Biochemist: The target is the GIY-YIG domain of UvrABC system protein C from Methanococcoides burtonii: ELPGVYLMKDISDNIIYIGKAKSLKKRVSQYFQSSKNHSSKTRAMVRKIADVDYIVTESEVAALILEANLVKKNRPHYNI

The starting binder is a nanobody: DVQLQASGGGSVQAGGSLRLSCVASQNVLNILVVGWYRQVPGSQRERVALIKGDRIAYAGSVEGRFTISRDNAKNSIYLQMNNLKPEDSAVYYCRALSEHAYWGQGTQVTVSS

The predicted pose of the binder on its target:
């Protein structure tokens, strides 16, 4: 699986959360599995997700840097 | 996994209509979000239309001309495209969001002036 950054978007095409992962596909799928282990904030976010975009990076370090930059730029609602 | 098979593309003159179809391997009611995207070579894929539950959203450039729908009995998602313009020419992809985000194979739409 590929490391990188994922961008959660709502139905209006707004970015609502940005995260990084060692394996993008596995990390994103965890959000859509049973919600009993999710916080109430995470459940609220999952209900709003209408699309997910991926940015594959060359390494986990690159993913960390890219994620930090995108969070600062976009200030997504669920990234506090 | 969800498998998506898109069809219905083709060539049409400006002002014409096409209907795209996408058949899903799972019941479309069990899929959280279904939609259509398009891509012109050299550009990023762009959102065209989505259905999430009872909500439908369109890109501004297609609103009023395109209609997305689903037929649960046939596990199908449709895009009715009316009053087509040359700028609508693209490869159209259906997309499903369930446990993962899935793409269908593209179908080419070509609109000549």
């Amino acid at each position: 699986e590929l490391p990188g950054v994922y961008l959660m978007k709502d139905i209006s095409d707004n970015i609502i959360y940005i995260g990084k992962a060692k394996s993008l596909k596995k990390r994103v799928s965890q959000y859509f599995q049973s919600s009993k282990n999710h916080s109430s904030k995470t459940r609220a976010m999952v209900r709003k997700i209408a699309d997910v975009d991926y940015i594959v990076t060359e390494s986990e370090v690159a993913a960390l840097i890219l994620e930090a930059n995108l969070v600062k730029k976009n200030r997504p609602h669920y990234n506090i | 996994d969800v498998q998506l098979q898109a069809s219905g593309g083709g060539s049409v003159q400006a002002g014409g209509s096409l209907r795209l179809s996408c058949v899903a391997s799972q019941n479309v009611l069990n899929i959280l979000v279904v939609g259509w995207y398009r891509q012109v070579p050299g550009s990023q894929r762009e959102r065209v239309a989505l259905i999430k539950g009872d909500r439908i959203a369109y890109a501004g450039s297609v609103e009023g001309r395109f209609t997305i729908s689903r037929d649960n009995a046939k596990n199908s998602i449709y895009l009715q495209m009316n009053n087509l313009k040359p700028e609508d020419s693209a490869v159209y992809y259906c997309r499903a969001l369930s446990e993962h985000a899935y793409w269908g194979q593209g179908t080419q739409v070509t609109v000549s002036s």

Where do they meet?

Structural biologist: On one side of the site, target helices present Leu24, Lys25, Val28, Ser29 and Phe32. In the middle runs a strand from Ala50 to Tyr54, including the acidic Asp51 and Asp53, and beyond it lies a loop bearing Ile11 and Asp13. Numbering is sequential along each chain, with no antibody scheme. All structures and binding outcomes here are computed estimates, and none has been measured.

Biochemist: Each substitution goes into the best binder so far, the reference. Take His100Gln in CDR3, where the histidine rests against target Lys25. Does predicted binding drop?

Structural biologist: Yes, it drops, and the variant has no reliable pose. A flat ring may lie along that lysine better than a flexible amide does.

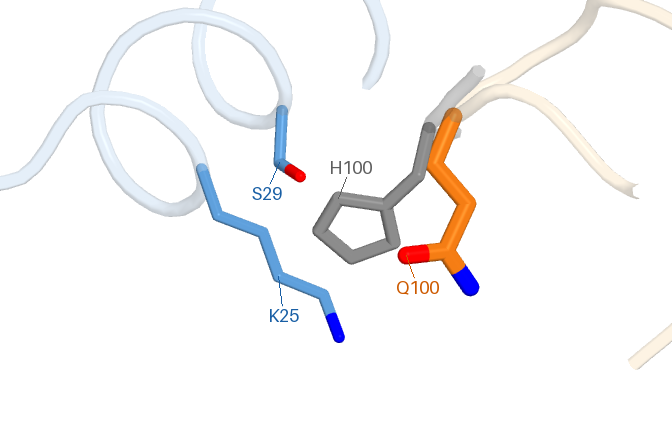
His100Gln near target Lys25 and Ser29, with the old side chain gray, the new one orange and target residues blue. Only one of the repeated predictions is pictured each time, with dashes for its possible hydrogen bonds; only those that persist from model to model count as bonds in the text.

Biochemist: Ser98 in CDR3 only grazes target Phe32. What is the expected affinity change for Ser98Phe?

Structural biologist: A large decrease, with no convincing placement of the binder. So slight a contact explains little, but a bulky ring may disturb the shape of the loop.

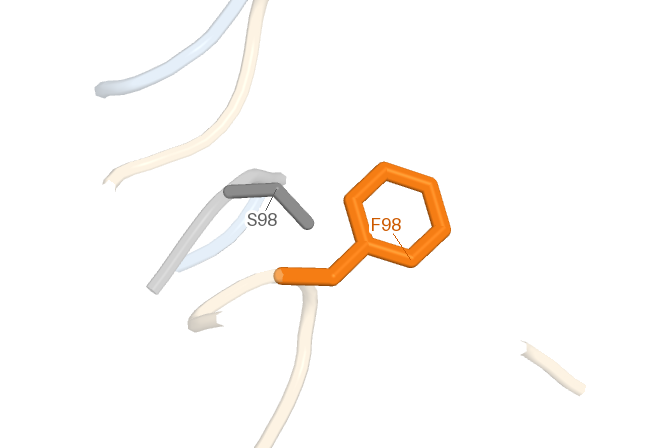
Ser98Phe, with no target residue near enough to be drawn.

Biochemist: Arg55 in CDR2 leans on target Ile11. Is predicted binding diminished in the Arg55Leu variant?

Structural biologist: Yes, greatly, and the pose becomes uncertain. Leucine looks a natural partner for isoleucine, so the missing charge or reach may be the cause. Target Asp10 and Asp13 make that loop acidic.

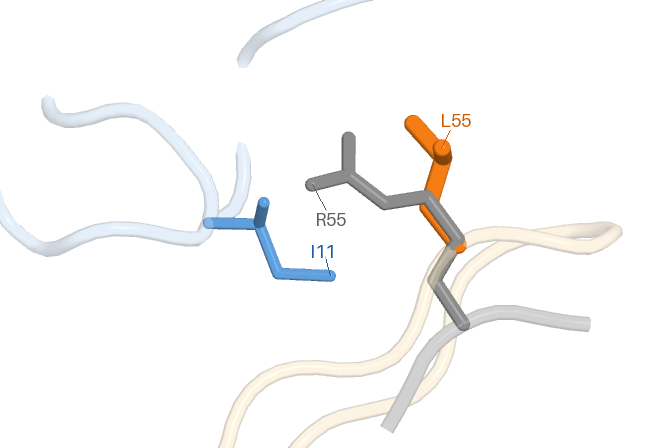
Arg55Leu beside target Ile11.

Biochemist: Back to His100 and its contact with target Lys25. Judge His100Trp: does modelled binding drop?

Structural biologist: No, it climbs sharply, and this becomes the reference. The tryptophan packs against target Leu24, Lys25, Val28 and Tyr54, so its broad ring probably covers a hydrophobic patch that histidine cannot span. Binder Asp1 also gains a salt bridge to target Lys25, the backbone of binder Glu99 a hydrogen bond to target Ser29, and binder Lys52 a contact with target Ala50.

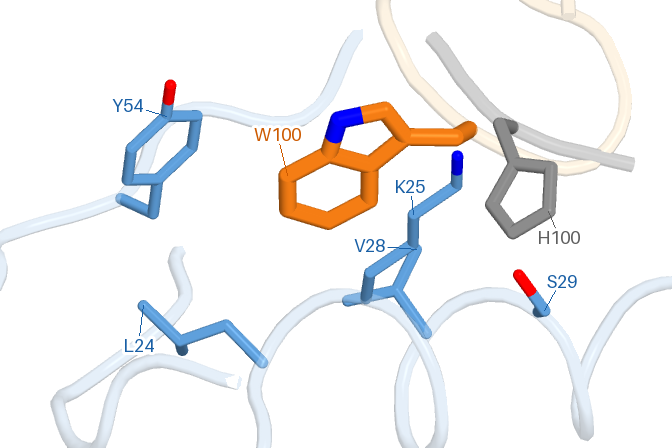
His100Trp among target Leu24, Lys25, Val28, Ser29 and Tyr54.

Biochemist: With Trp100 on that patch, what is the expected affinity change for Trp100Leu?

Structural biologist: A steep decrease, leaving no dependable pose. Leucine is hydrophobic too, but presumably lacks the area to bridge the target's helix and strand.

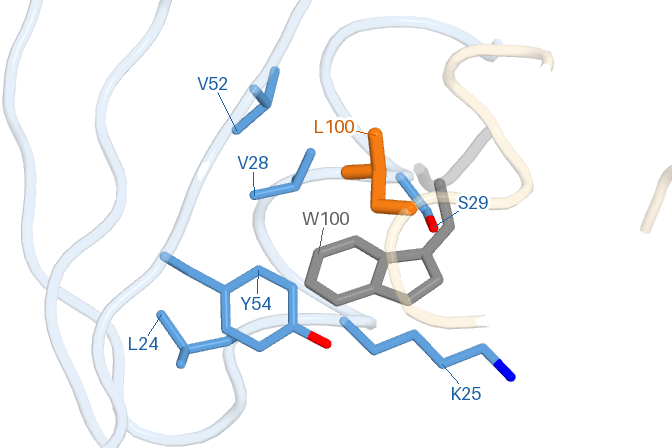
Trp100Leu with target Leu24, Lys25, Val28 and Tyr54.

Biochemist: Glu99 in CDR3 touches target Ser29 and hydrogen-bonds to it through its own backbone. Is predicted binding diminished by Glu99Asn?

Structural biologist: No, it is about the same, and the reference stays. Asparagine keeps both contacts. A backbone bond can survive a side-chain swap provided the loop stays put, as it seems to in this background.

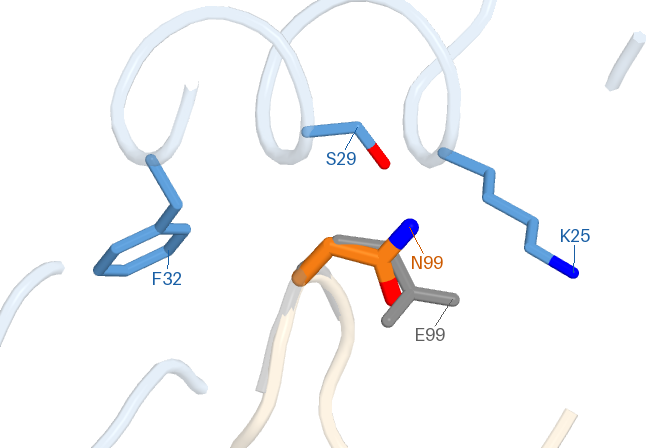
Glu99Asn near target Lys25, Ser29 and Phe32.

Biochemist: Leu97 in CDR3 sits against target Phe32 and Ala50. Does Leu97Gly make predicted binding drop?

Structural biologist: Yes, it plunges, and the binder finds no clear position. Glycine removes the whole side chain, probably leaving a gap in the hydrophobic center and loosening the loop.

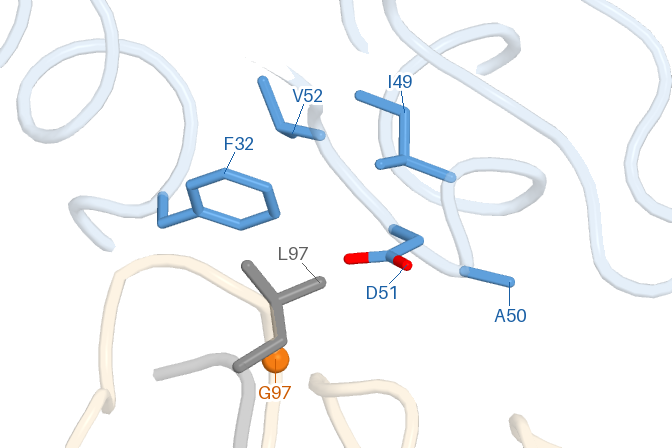
Leu97Gly facing target Phe32 and residues Ile49 to Val52.

Biochemist: Return to Arg55, on target Ile11. What is the expected affinity change for Arg55Lys?

Structural biologist: None to speak of, so arginine stays. Lysine makes no consistent contact with the target, yet is tolerated where leucine is not. That suggests a long, positive side chain matters more here than packing on Ile11.

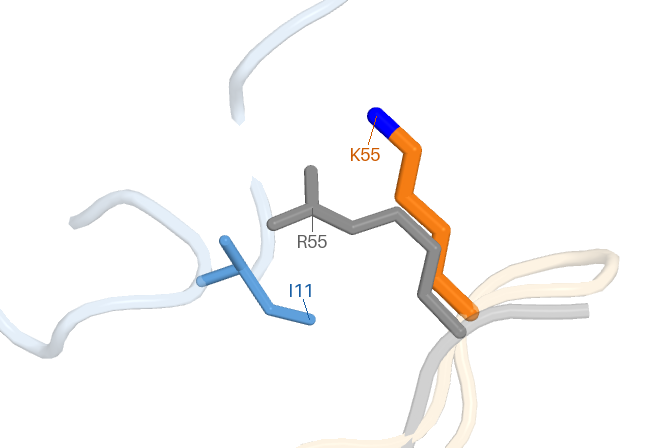
Arg55Lys beside target Ile11.

Biochemist: Binder Leu50, in CDR2, just brushes target Ala50. Is modelled binding diminished in Leu50Val?

Structural biologist: No, it is essentially undiminished, and we keep leucine. Valine lightly touches target Ile11 and Ala50. Such marginal contacts probably leave little to gain or lose.

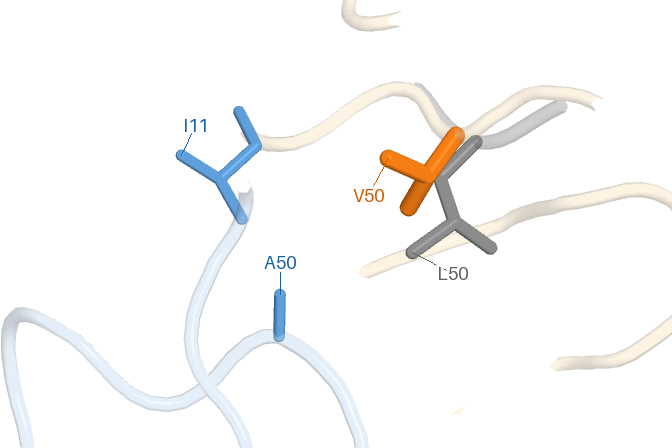
Leu50Val near target Ile11 and Ala50.

Biochemist: Judge Trp100Val, which replaces the ring lying on target Leu24, Lys25, Val28 and Tyr54. Does predicted binding drop?

Structural biologist: Yes, it drops a long way, and no trustworthy pose emerges. Valine is smaller still than leucine and likely leaves most of the patch uncovered.

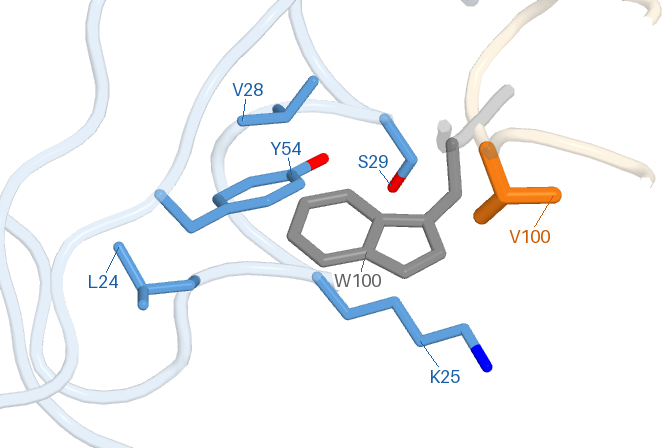
Trp100Val with target Leu24, Lys25, Val28 and Tyr54.

Biochemist: Val33 in CDR1 contacts target Ala50. What is the expected affinity change for Val33Ala?

Structural biologist: An increase, and this is the new reference. Alanine still touches target Ala50, while binder Leu50, Arg95 and Leu97 gain packing against target Ile11, Asp51 and Ile49, respectively. The smaller side chain may let the two surfaces settle closer.

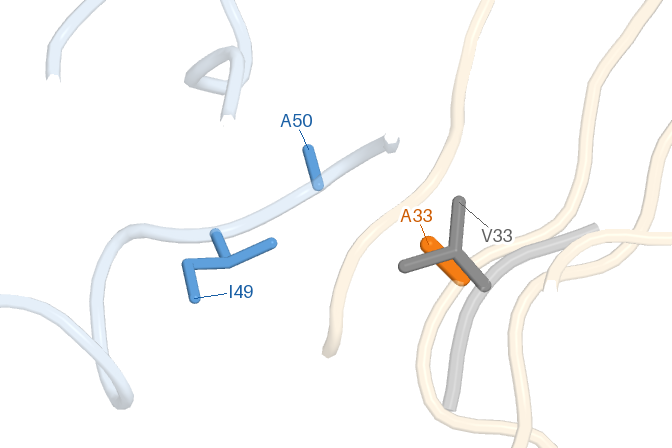
Val33Ala beside target Ile49 and Ala50.

Biochemist: Glu99 still has its packing and backbone bond with target Ser29. Is predicted binding diminished by Glu99Trp?

Structural biologist: Yes, severely, with no credible pose. The large ring may crowd the helix or shift the loop that positions binder Trp100.

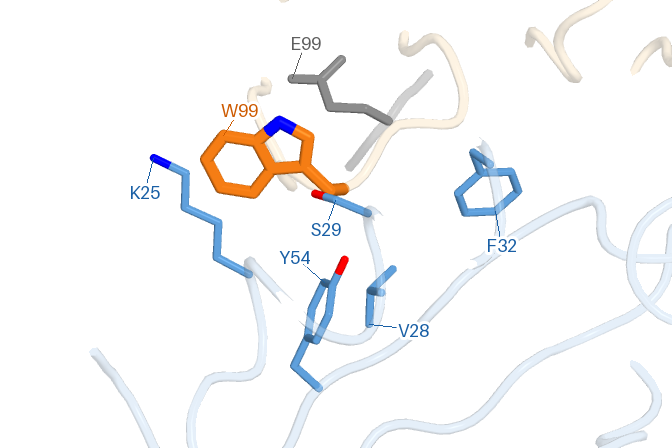
Glu99Trp near target Lys25, Val28, Ser29 and Phe32.

Biochemist: Now judge Glu99Asn again, at that same contact with target Ser29, but with Ala33 in the binder. Does modelled binding drop?

Structural biologist: Yes, this time it drops heavily. Asparagine has no stable contact with the target, although binder Leu97 picks up target Asp51 and Val52. The contacts do not show why Ala33 should make such a difference. A substitution that looks neutral in one background cannot be assumed neutral in another.

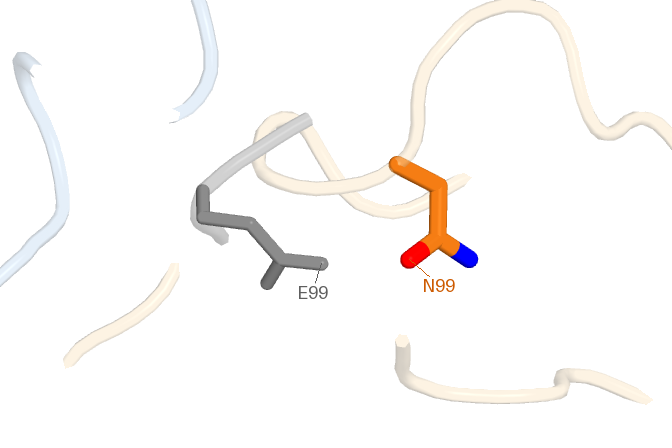
Glu99Asn, with the reference binder laid onto the variant's pose and no target residue near enough to be drawn.

Biochemist: Arg95 in CDR3 packs against target Asp51, forms salt bridges with Asp51 and Asp53, and hydrogen-bonds to the backbone of target Val52. What is the expected affinity change for Arg95Lys?

Structural biologist: An increase, so it becomes the reference. Lysine keeps all those interactions. Binder Arg47 adds a salt bridge to target Asp51, and binder Leu97 trades target Ile49 for Asp51 and Val52. The more compact charged tip may serve the acidic strand while leaving its neighbors more room.

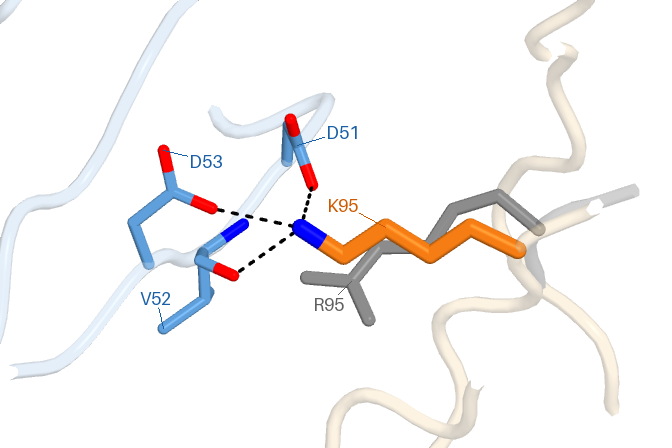
Arg95Lys against target Asp51, Val52 and Asp53.

Biochemist: Tyr102 in CDR3 hydrogen-bonds to target Lys25. Is predicted binding diminished in Tyr102Asn?

Structural biologist: Yes, strongly, and the pose is no longer well defined. Asparagine can form hydrogen bonds, but it is probably too short to make this one, and the ring may also support the loop.

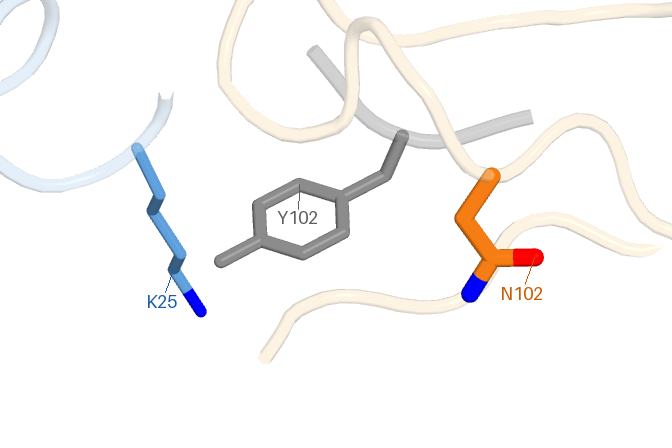
Tyr102Asn laid onto the reference's pose, near target Lys25.

Biochemist: Ala57 in CDR2 rests on target Ile11. Judge Ala57Ser: does predicted binding drop?

Structural biologist: No, it holds steady, and the reference is unchanged. Serine keeps the packing and adds a hydrogen bond to the backbone of Ile11. That bond may only repay the cost of taking the hydroxyl out of water.

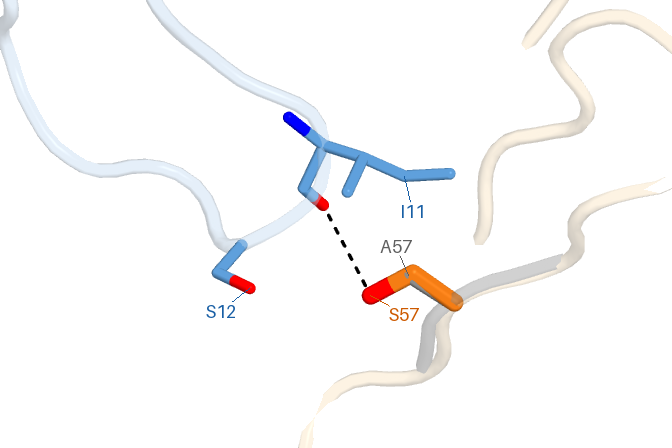
Ala57Ser beside target Ile11 and Ser12.

Biochemist: What is the expected affinity change for Trp100Ile, again on the patch of target Leu24, Lys25, Val28 and Tyr54?

Structural biologist: A large decrease. Isoleucine reaches only Lys25 and Val28, and binder Glu99 loses its backbone bond to target Ser29. Together with leucine and valine, this suggests the position needs a broad aromatic surface, beyond mere hydrophobicity.

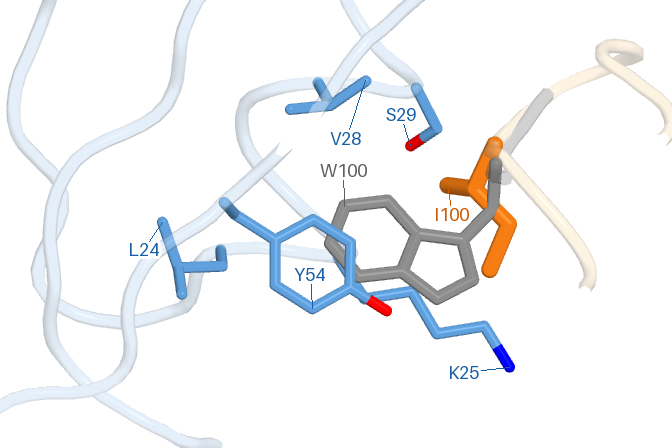
Trp100Ile with target Leu24, Lys25, Val28 and Tyr54.

Biochemist: Binder Ala33 touches target Ala50. Is modelled binding diminished by Ala33Ile?

Structural biologist: Yes, it is diminished. Isoleucine keeps that contact, and binder Tyr37 gains packing on target Asp51. But binder Leu32, Lys52 and Lys95 lose their packing on target Phe32, Ile49 and Asp51, respectively. As with valine, the extra bulk seems to hold the surfaces apart.

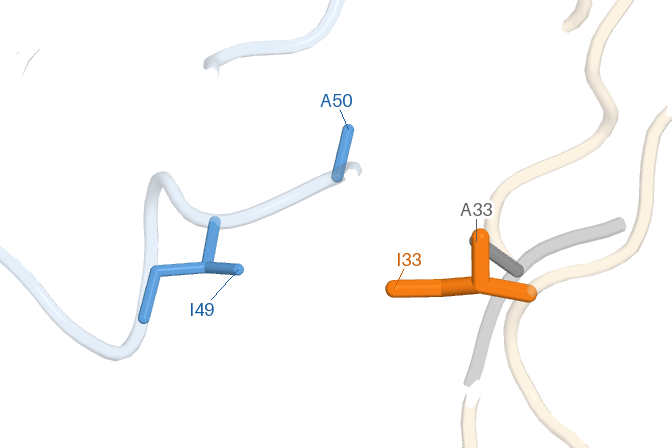
Ala33Ile beside target Ile49 and Ala50.

Biochemist: Leu97 now lies against target Phe32, Ala50, Asp51 and Val52. Does Leu97Thr make predicted binding drop?

Structural biologist: Yes, it drops steeply. Threonine hydrogen-bonds to Asp51 and touches Val52, but loses Phe32 and Ala50, and the backbone bond from binder Glu99 to target Ser29 goes too. A new polar contact apparently cannot replace leucine's hydrophobic packing.

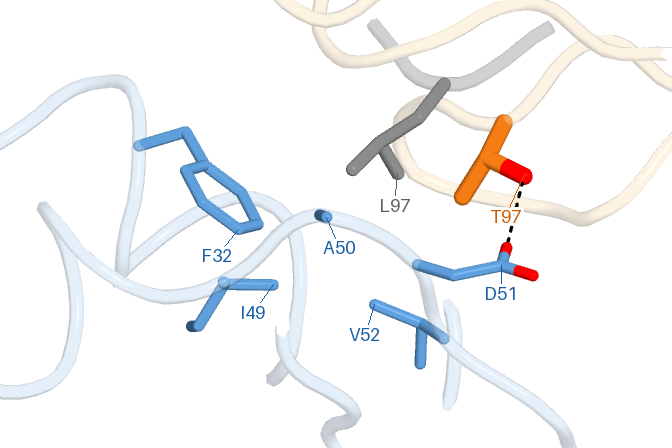
Leu97Thr facing target Phe32 and residues Ile49 to Val52.

Biochemist: Which design is best overall?

Structural biologist: The one carrying His100Trp, Val33Ala and Arg95Lys. Its interface is modelled with confidence, and it is predicted to bind far better than the starting nanobody: DVQLQASGGGSVQAGGSLRLSCVASQNVLNILAVGWYRQVPGSQRERVALIKGDRIAYAGSVEGRFTISRDNAKNSIYLQMNNLKPEDSAVYYCKALSEWAYWGQGTQVTVSS

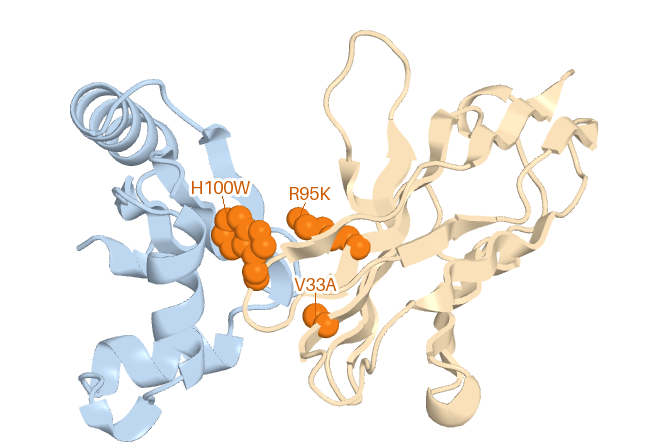
The whole final complex, with the target pale blue, the binder pale orange and the side chains that differ from the start as orange spheres.

Biochemist: So what does this target want from a binder?

Structural biologist: The predictions favor an interface carried largely by CDR3. They call for tryptophan at 100 across target Leu24, Lys25, Val28 and Tyr54, and leucine at 97 against target Phe32 and the strand. At 95 they prefer lysine to arginine for target Asp51 and Asp53. Tyr102 is best kept for target Lys25, and Glu99 is the safest choice beside target Ser29.

Outside CDR3, they favor a small residue at 33, opposite target Ala50, and a long, positive one at 55. Binder Tyr37, Arg47 and Lys52 supply hydrogen bonds along the target's strand and loops, though no variant probes them. Binder positions 50 and 57 each tolerate a conservative swap, without predicted gain.

The predictions argue against bulky rings at 98 and 99, large branched residues at 33, leucine at 55, and smaller side chains at 97, 100 or 102.